# Mutations in a minibinder against a cyanobacterial antibiotic biosynthesis monooxygenase

The target is an antibiotic biosynthesis monooxygenase from Cyanobacteriota.

Target sequence: MNDSLLTIVARIKAKPGMEDRMRQDLLGLLATTRAESGCITFDLLKDINEPTVFVLYENWKDRAALDAHFEQPYVKQVLQAYEETLAEPIEVLSLRKIEPS

Starting binder sequence: MDYERVERIFEEVMREADPGVARRLRRWLRAVFRQARRRRSSEEEVAILVNITLLKFPEILGRFQEKYGVSFNELVEFLVHEFKNHPGR

Structure prediction before any mutation:
Amino acid sequence: MNDSLLTIVARIKAKPGMEDRMRQDLLGLLATTRAESGCITFDLLKDINEPTVFVLYENWKDRAALDAHFEQPYVKQVLQAYEETLAEPIEVLSLRKIEPS
Amino acid sequence: MDYERVERIFEEVMREADPGVARRLRRWLRAVFRQARRRRSSEEEVAILVNITLLKFPEILGRFQEKYGVSFNELVEFLVHEFKNHPGR
């Protein structure tokens, strides 16, 4: 029962000099991703110490919702741009929120 | 799933692809696997990383589905299987 939401934390490191391009690409996802019926949360964060590092904090209804997100053309476009913008593989945590009982 | 069949198809698609594109896909997959082992990522996390990596290469993905009938999900499952069963690759 308590497994309905899937939380994703993705750490995304841009190549040096590509920080603004990465920021622009990721910002471009916010409105359309938040409009997806399976998306509960989709927030872009910047590491306050590392100018090349961004974090996406996401909550999805379930894994199928995340899979549907990857099918979207605007997502595929950003993922393809990673060839030019991404320094290293994205770090991904898949999580469940813990609540006080 | 017939992992040996999908492996043969994977190698054939990689041979058919532009050599630069194939080399970049292999490099990214190796980097993903190294990071996932270092961080002790779960199978679900590896599947997400493989998914993201494959989507960087739409031309290669199209070949799997259109010519060989290997779905995107089958390809992801195959690569997660490779991660699990071939440490050090």
């Amino acid at each position: 029962m308590n497994d309905s939401l899937l939380t994703i934390v993705a750490r995304i490191k841009a190549k040096p000099g590509m920080e603004d391009r990465m920021r622009q690409d990721l910002l471009g996802l916010l409105a359309t991703t938040r409009a997806e019926s399976g998306c509960i949360t989709f927030d872009l964060l910047k590491d306050i110490n590392e100018p090349t590092v961004f974090v996406l904090y996401e909550n999805w209804k379930d894994r199928a919702a995340l899979d549907a997100h990857f099918e979207q053309p605007y997502v595929k476009q950003v993922l393809q741009a990673y060839e030019e913008t991404l320094a290293e593989p994205i770090e991904v945590l898949s999580l469940r929120k813990i609540e006080p009982s | 799933m017939d992992y040996e069949r999908v492996e043969r198809i994977f190698e054939e698609v990689m041979r058919e692809a532009d050599p630069g594109v194939a080399r970049r896909l292999r490099r990214w997959l190796r980097a993903v696997f190294r990071q996932a082992r270092r961080r002790r990522s779960s199978e679900e996390e590896v599947a997400i990383l493989v998914n993201i990596t494959l989507l960087k290469f739409p031309e290669i993905l199209g070949r799997f589905q259109e010519k060989y009938g290997v779905s995107f999900n089958e390809l992801v499952e195959f690569l997660v299987h490779e991660f699990k069963n071939h440490p050090g690759r």

All structures and effects on binding described here are computed predictions, not measurements.

## Step 1: A31L and V32L

Against the target, the A31L/V32L variant is predicted to perform far worse than the template (the best design so far, here the starting binder). Ala31 and Val32, in binder helix 2, both rest against target Pro89, and with leucine at both positions no reliable binding mode emerges. The larger side chains may crowd the proline ring, although their effects cannot be separated.

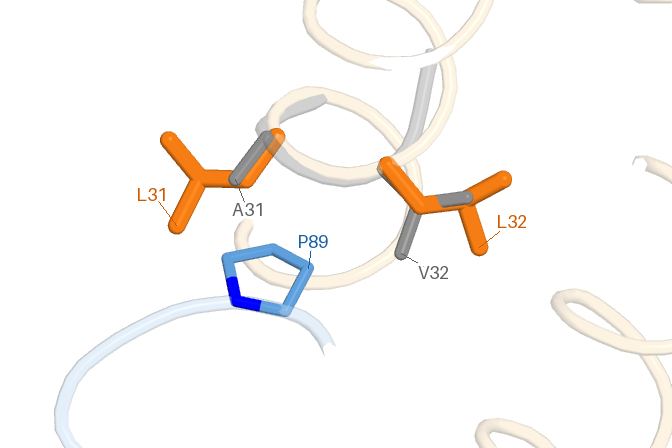
A31L and V32L beside target Pro89, with old side chains in gray, new ones in orange and the target in blue. Here and below, any dashes link polar atoms that lie close in one sampled model; the description keeps to bonds found in a majority of the models.

## Step 2: E45P

Predicted target engagement falls sharply with E45P relative to the template. Glu45, in binder helix 3, lies against target Val92 and Leu93 and hydrogen-bonds to the backbone and side chain of Ser94. The mutant cannot be placed with confidence, plausibly because proline has no polar side chain to offer this target strand and also constrains the binder backbone.

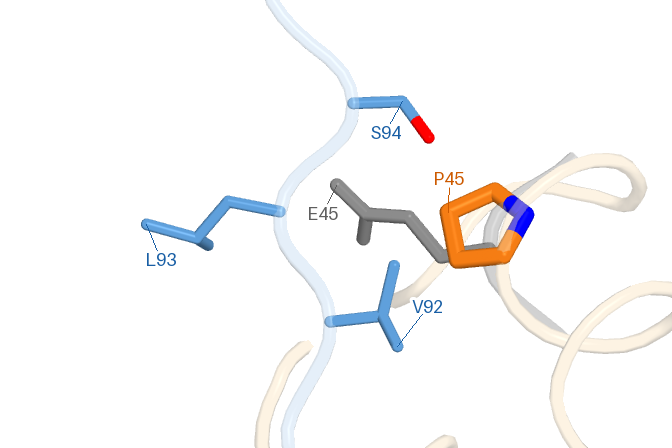
E45P with target Val92, Leu93 and Ser94.

## Step 3: E44N

The E44N mutant is expected to bind far less avidly than the template. Binder Glu44 forms a salt bridge with target Arg63, which the shorter, neutral asparagine cannot reproduce. Losing this charge pair may be why the mutant has no well-defined position on the target.

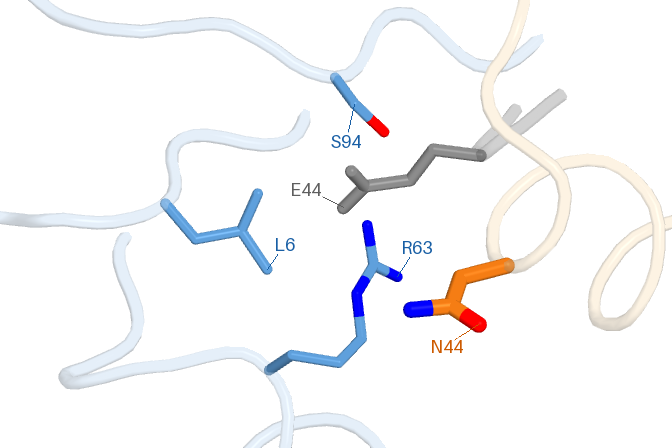
E44N with target Leu6, Arg63 and Ser94.

## Step 4: W28M

Computed affinity for W28M shows a steep decline from the template. Binder Trp28 spreads across Leu86, Glu88 and Pro89 in a target loop, whereas the methionine variant yields no dependable complex. Methionine is also hydrophobic, but its thin, flexible chain is probably a poor substitute for the broad indole ring.

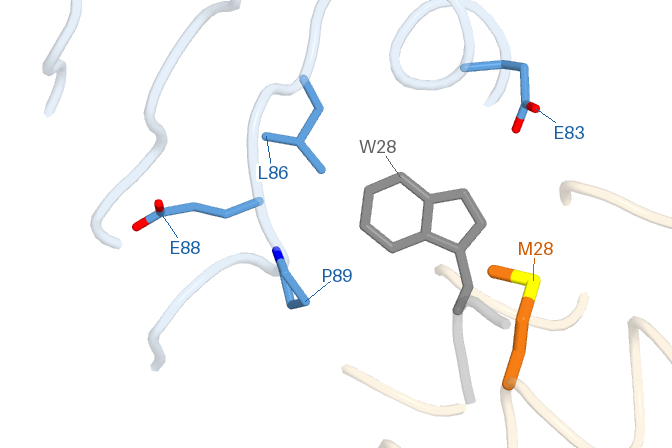
W28M with target Glu83, Leu86, Glu88 and Pro89.

## Step 5: A31F and P58L

The A31F/P58L variant is predicted to perform worse against the target than the template. The binder sits differently: Phe31 makes no persistent contact, whereas Ala31 touches target Pro89, and binder position 58 leaves target Gln80 for Leu66 and Phe70. The added hydrophobic bulk may favor this other arrangement, but neither mutation can be singled out.

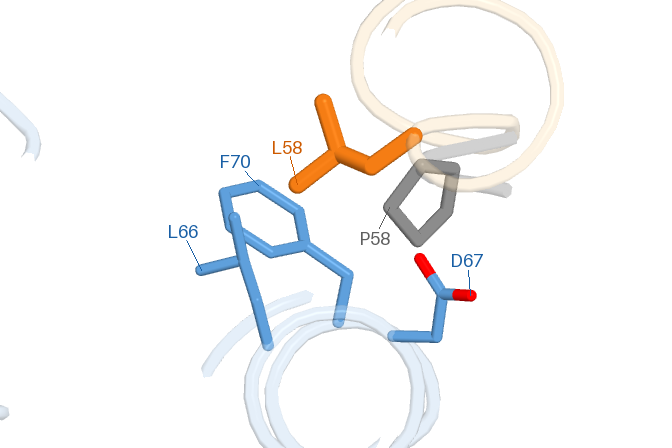
P58L with target Leu66, Asp67 and Phe70, the old binder superimposed on the new pose.

## Step 6: A31Y and L55F

With A31Y and L55F, modelled engagement is greatly reduced relative to the template. Binder Ala31 normally meets target Pro89, and binder Leu55 fits against target Phe70 and Leu79. With aromatic rings at both sites, the binder's placement becomes uncertain, perhaps through crowding. The result echoes the earlier enlargements of Ala31, though each comes with a second mutation.

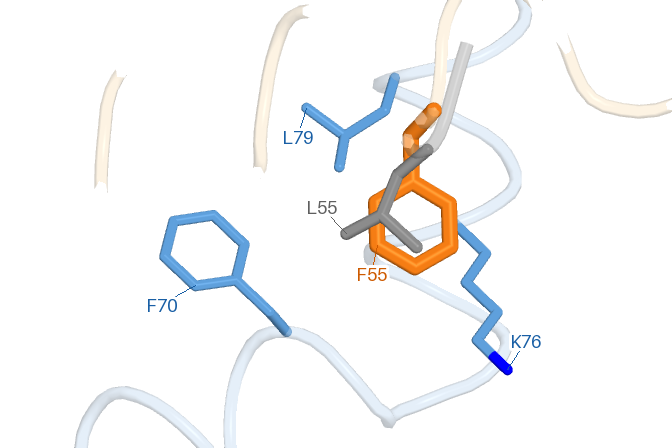
L55F with target Phe70, Lys76 and Leu79.

## Step 7: R39P

The R39P mutant should, by prediction, bind much less avidly than the template. Binder Arg39 lies along target Glu91 and forms a salt bridge with it. Proline removes the charge and is likely to distort helix 2, and either change could explain the absence of a convincing complex.

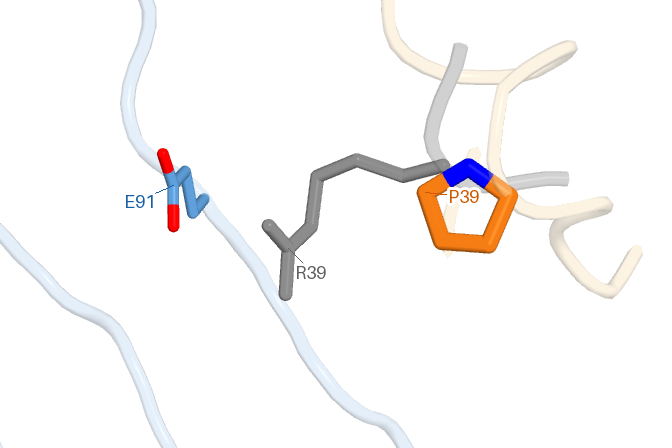
R39P with target Glu91.

## Step 8: E44Q

Predicted affinity for E44Q drops far below that of the template. Glutamine keeps the length of binder Glu44 but cannot form its salt bridge with target Arg63, and the binding mode is again unresolved. Together with E44N, this suggests that the position needs a negative charge, and that size and polarity are not enough.

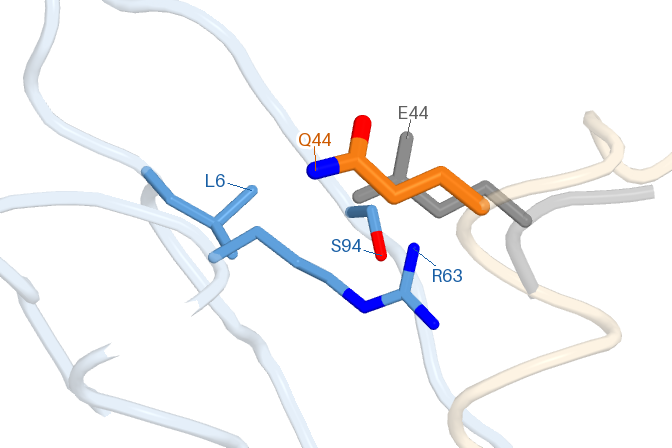
E44Q with target Leu6, Arg63 and Ser94.

## Step 9: Q35F

Against the target, the Q35F variant is expected to fare far worse than the template. Binder Gln35 hydrogen-bonds to the backbone of target Pro89 and leans on Glu91, while the mutant finds no reliable orientation. A phenyl ring cannot donate that bond and may be too bulky beside the target backbone.

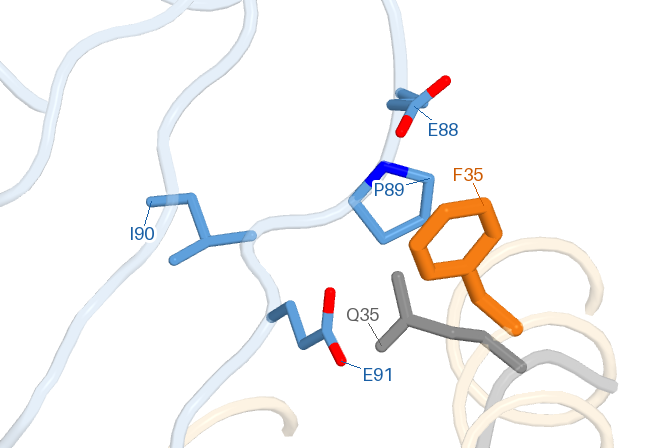
Q35F with target Glu88, Pro89, Ile90 and Glu91.

## Step 10: Q35I and L55R

The computed effect of Q35I with L55R is reduced engagement relative to the template. Binder Ile35 touches target Pro89 without the hydrogen bond that glutamine makes. Binder Arg55 keeps the contact with target Leu79 but trades Phe70 for Lys76, bringing positive charges together.

Elsewhere, binder Lys56 gains a hydrogen bond to the backbone of target Tyr82, and binder Glu44 loses its salt bridge with target Arg63. Repulsion and the lost polar contacts may all contribute.

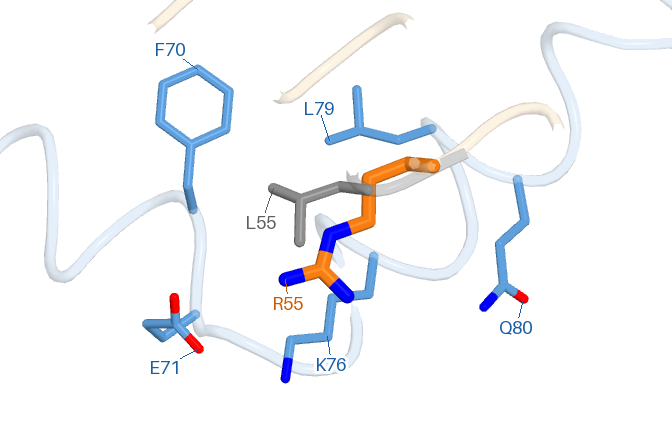
L55R with target Phe70, Glu71, Lys76, Leu79 and Gln80.

## Step 11: E45T

The E45T mutant is predicted to bind far less avidly than the template. Like E45P, it gives no trustworthy complex. Threonine can form hydrogen bonds, but it is short, uncharged and β-branched. Both results suggest that binder Glu45 is suited to this site because it reaches along target Val92 and Leu93 to present a carboxylate to Ser94.

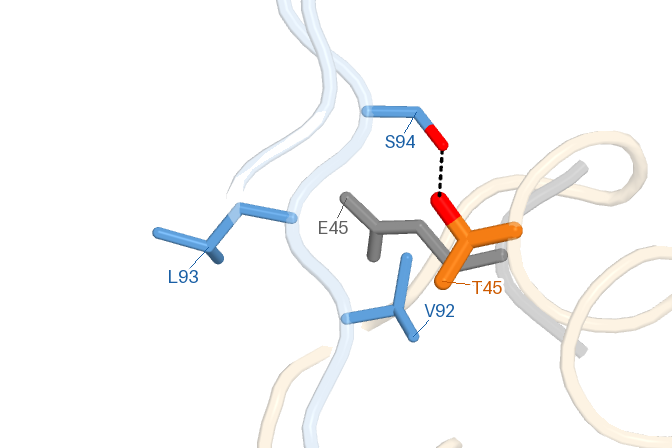
E45T with target Val92, Leu93 and Ser94.

## Step 12: I48V

For I48V, modelled affinity shows a large decline from the template. Binder Ile48 contacts target Leu66 and Val92, spanning a helix and a strand. Valine is only one carbon smaller, yet the variant has no clear seat on the target, which suggests that this hydrophobic site must be closely filled.

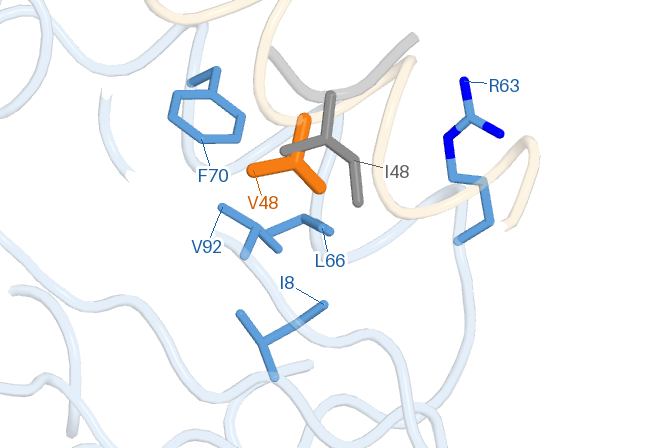
I48V with target Ile8, Arg63, Leu66, Phe70 and Val92.

## Step 13: R24G

The R24G variant is predicted to perform much worse against the target than the template. Binder Arg24 forms a salt bridge with target Glu83, and with glycine in its place the complex is poorly defined. Glycine both removes the charge and may loosen helix 2. The starting binder remains the template, with none of the preceding mutations retained.

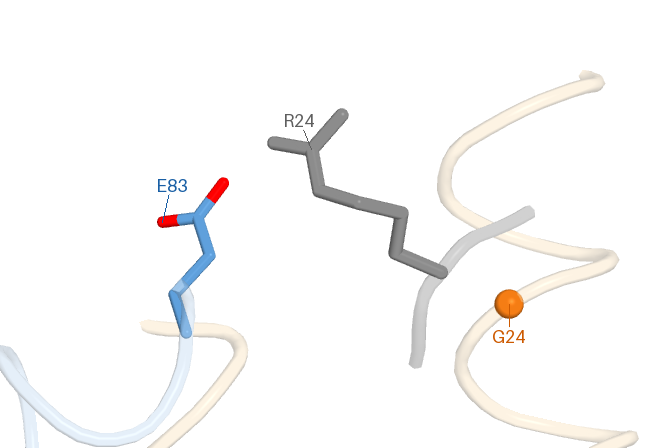
R24G with target Glu83.

## Step 14: N51L

Predicted target engagement improves with N51L relative to the template. Binder position 51 contacts target Phe70 before and after the mutation. Leucine probably suits the aromatic ring better than a short polar amide does, and it is also a better helix former.

Other contacts shift as well. Binder Glu44 gains a hydrogen bond to target Ser94, and binder Leu55 and Phe72 reach target Lys76 and Phe70, respectively. Meanwhile, binder Trp28 parts from target Glu88, and binder Gln35 and Glu45 lose their respective hydrogen bonds to the target's Pro89 backbone and Ser94 side chain. N51L is carried forward in the new template.

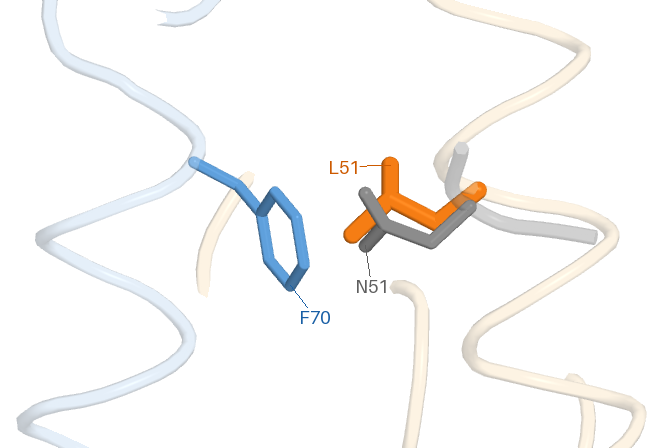
N51L with target Phe70.

## Step 15: L49Y and L51P

The L49Y/L51P mutant is expected to bind far less avidly than the template. Binder Leu49 sits against target Ile90 and Val92, whereas Tyr49 contacts Glu91 and Val92 and hydrogen-bonds to the Val92 backbone. Binder Pro51 only grazes target Phe70, on which Leu51 rests.

Binder Glu44 also loses its links to target Arg63 and Ser94, although binder Trp28 and Gln35 recover the contacts lost in step 14 and the binder backbone at Ala47 hydrogen-bonds to Arg63. A proline within helix 3 is a likely cause of the decline, but the tyrosine may contribute. Neither mutation is kept.

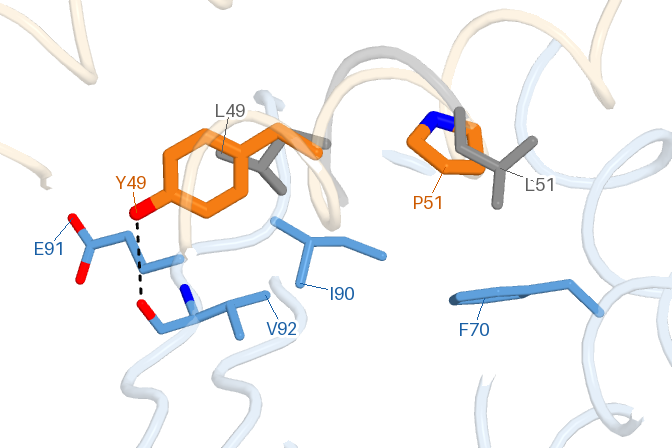
L49Y and L51P with target Phe70, Ile90, Glu91 and Val92.

## Step 16: K56M and E77F

Computed affinity for K56M with E77F shows a large improvement over the template. Binder Lys56 forms a salt bridge with target Glu83 in the starting design, but in the current template it simply lies against target Leu79. Met56 settles against target Tyr82 and Glu83, where a flexible, uncharged chain may be easier to bury. In binder helix 5, Glu77 only brushes target Arg63, and Phe77 has no lasting target contact.

Binder Arg24 now also packs against target Glu83, binder Trp28 regains target Glu88, and binder Gln35 recovers its bond to the target's Pro89 backbone. Binder Glu44 loses its bond to target Ser94. The contacts point toward Met56, but an indirect effect of Phe77 cannot be excluded. Both mutations join the template.

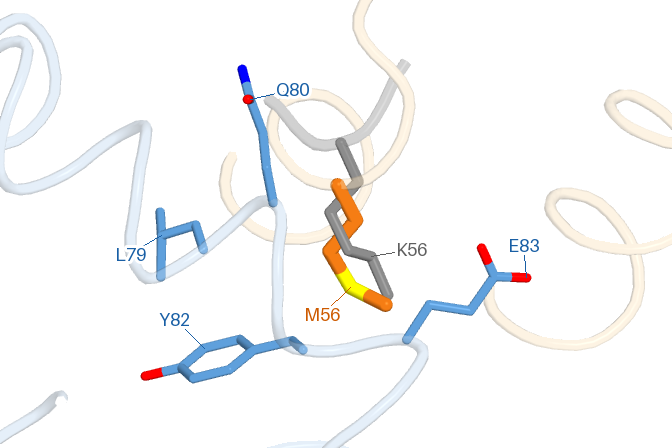
K56M with target Leu79, Gln80, Tyr82 and Glu83.

## Step 17: L51R

Against the target, the L51R variant is predicted to perform better than the template. Binder Arg51 preserves leucine's contact with target Phe70 and adds packing and a salt bridge with target Asp67. Its aliphatic stem plausibly stands in for leucine, while the new charge pair appears to outweigh repulsion from nearby target Arg63. Arg51 replaces Leu51 in the template.

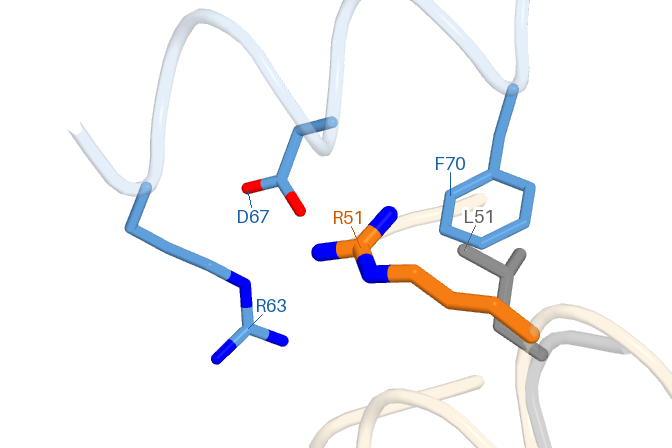
L51R with target Arg63, Asp67 and Phe70.

## Final design: N51R, K56M and E77F

The step 17 variant is the best overall and is predicted to bind far better than the starting binder.

Final binder sequence: MDYERVERIFEEVMREADPGVARRLRRWLRAVFRQARRRRSSEEEVAILVRITLLMFPEILGRFQEKYGVSFNELVFFLVHEFKNHPGR

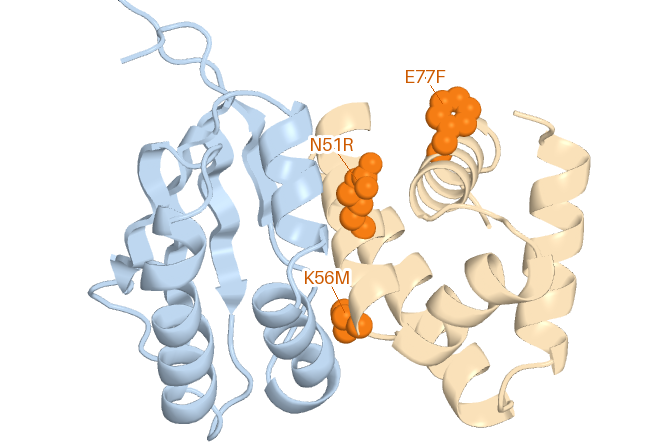
The final complex, with the target in pale blue, the binder in pale orange and the side chains changed by N51R, K56M and E77F as orange spheres.

## What the predictions favor

The predictions favor a closely fitted hydrophobic face on binder helix 3. Ile48, Leu49, Ile52 and Leu55 cover a target surface formed by Leu66, Phe70, Leu79, Tyr82, Ile90 and Val92. Binder Met56 extends this face, although it is tested only together with Phe77. At binder position 51, arginine is the best residue tried, apparently because it both lies on target Phe70 and reaches Asp67. Helix 2 covers the target loop from Leu86 to Pro89 with a broad aromatic at position 28 and compact residues at 31 and 32.

Around this core, the predictions favor long, complementary polar side chains. Binder Arg24, Arg39 and Glu44 pair with target Glu83, Glu91 and Arg63, respectively. Binder Gln35 hydrogen-bonds to the target backbone at Pro89 and Ile90, and binder Glu45 does so at Ser94.

They disfavor removing those charges, shrinking binder Trp28 or Ile48, placing phenylalanine at position 35 and introducing proline into the contacting helices. On the weaker evidence of paired mutations, they also disfavor added bulk beside target Pro89 and a positive charge at binder position 55, next to target Lys76.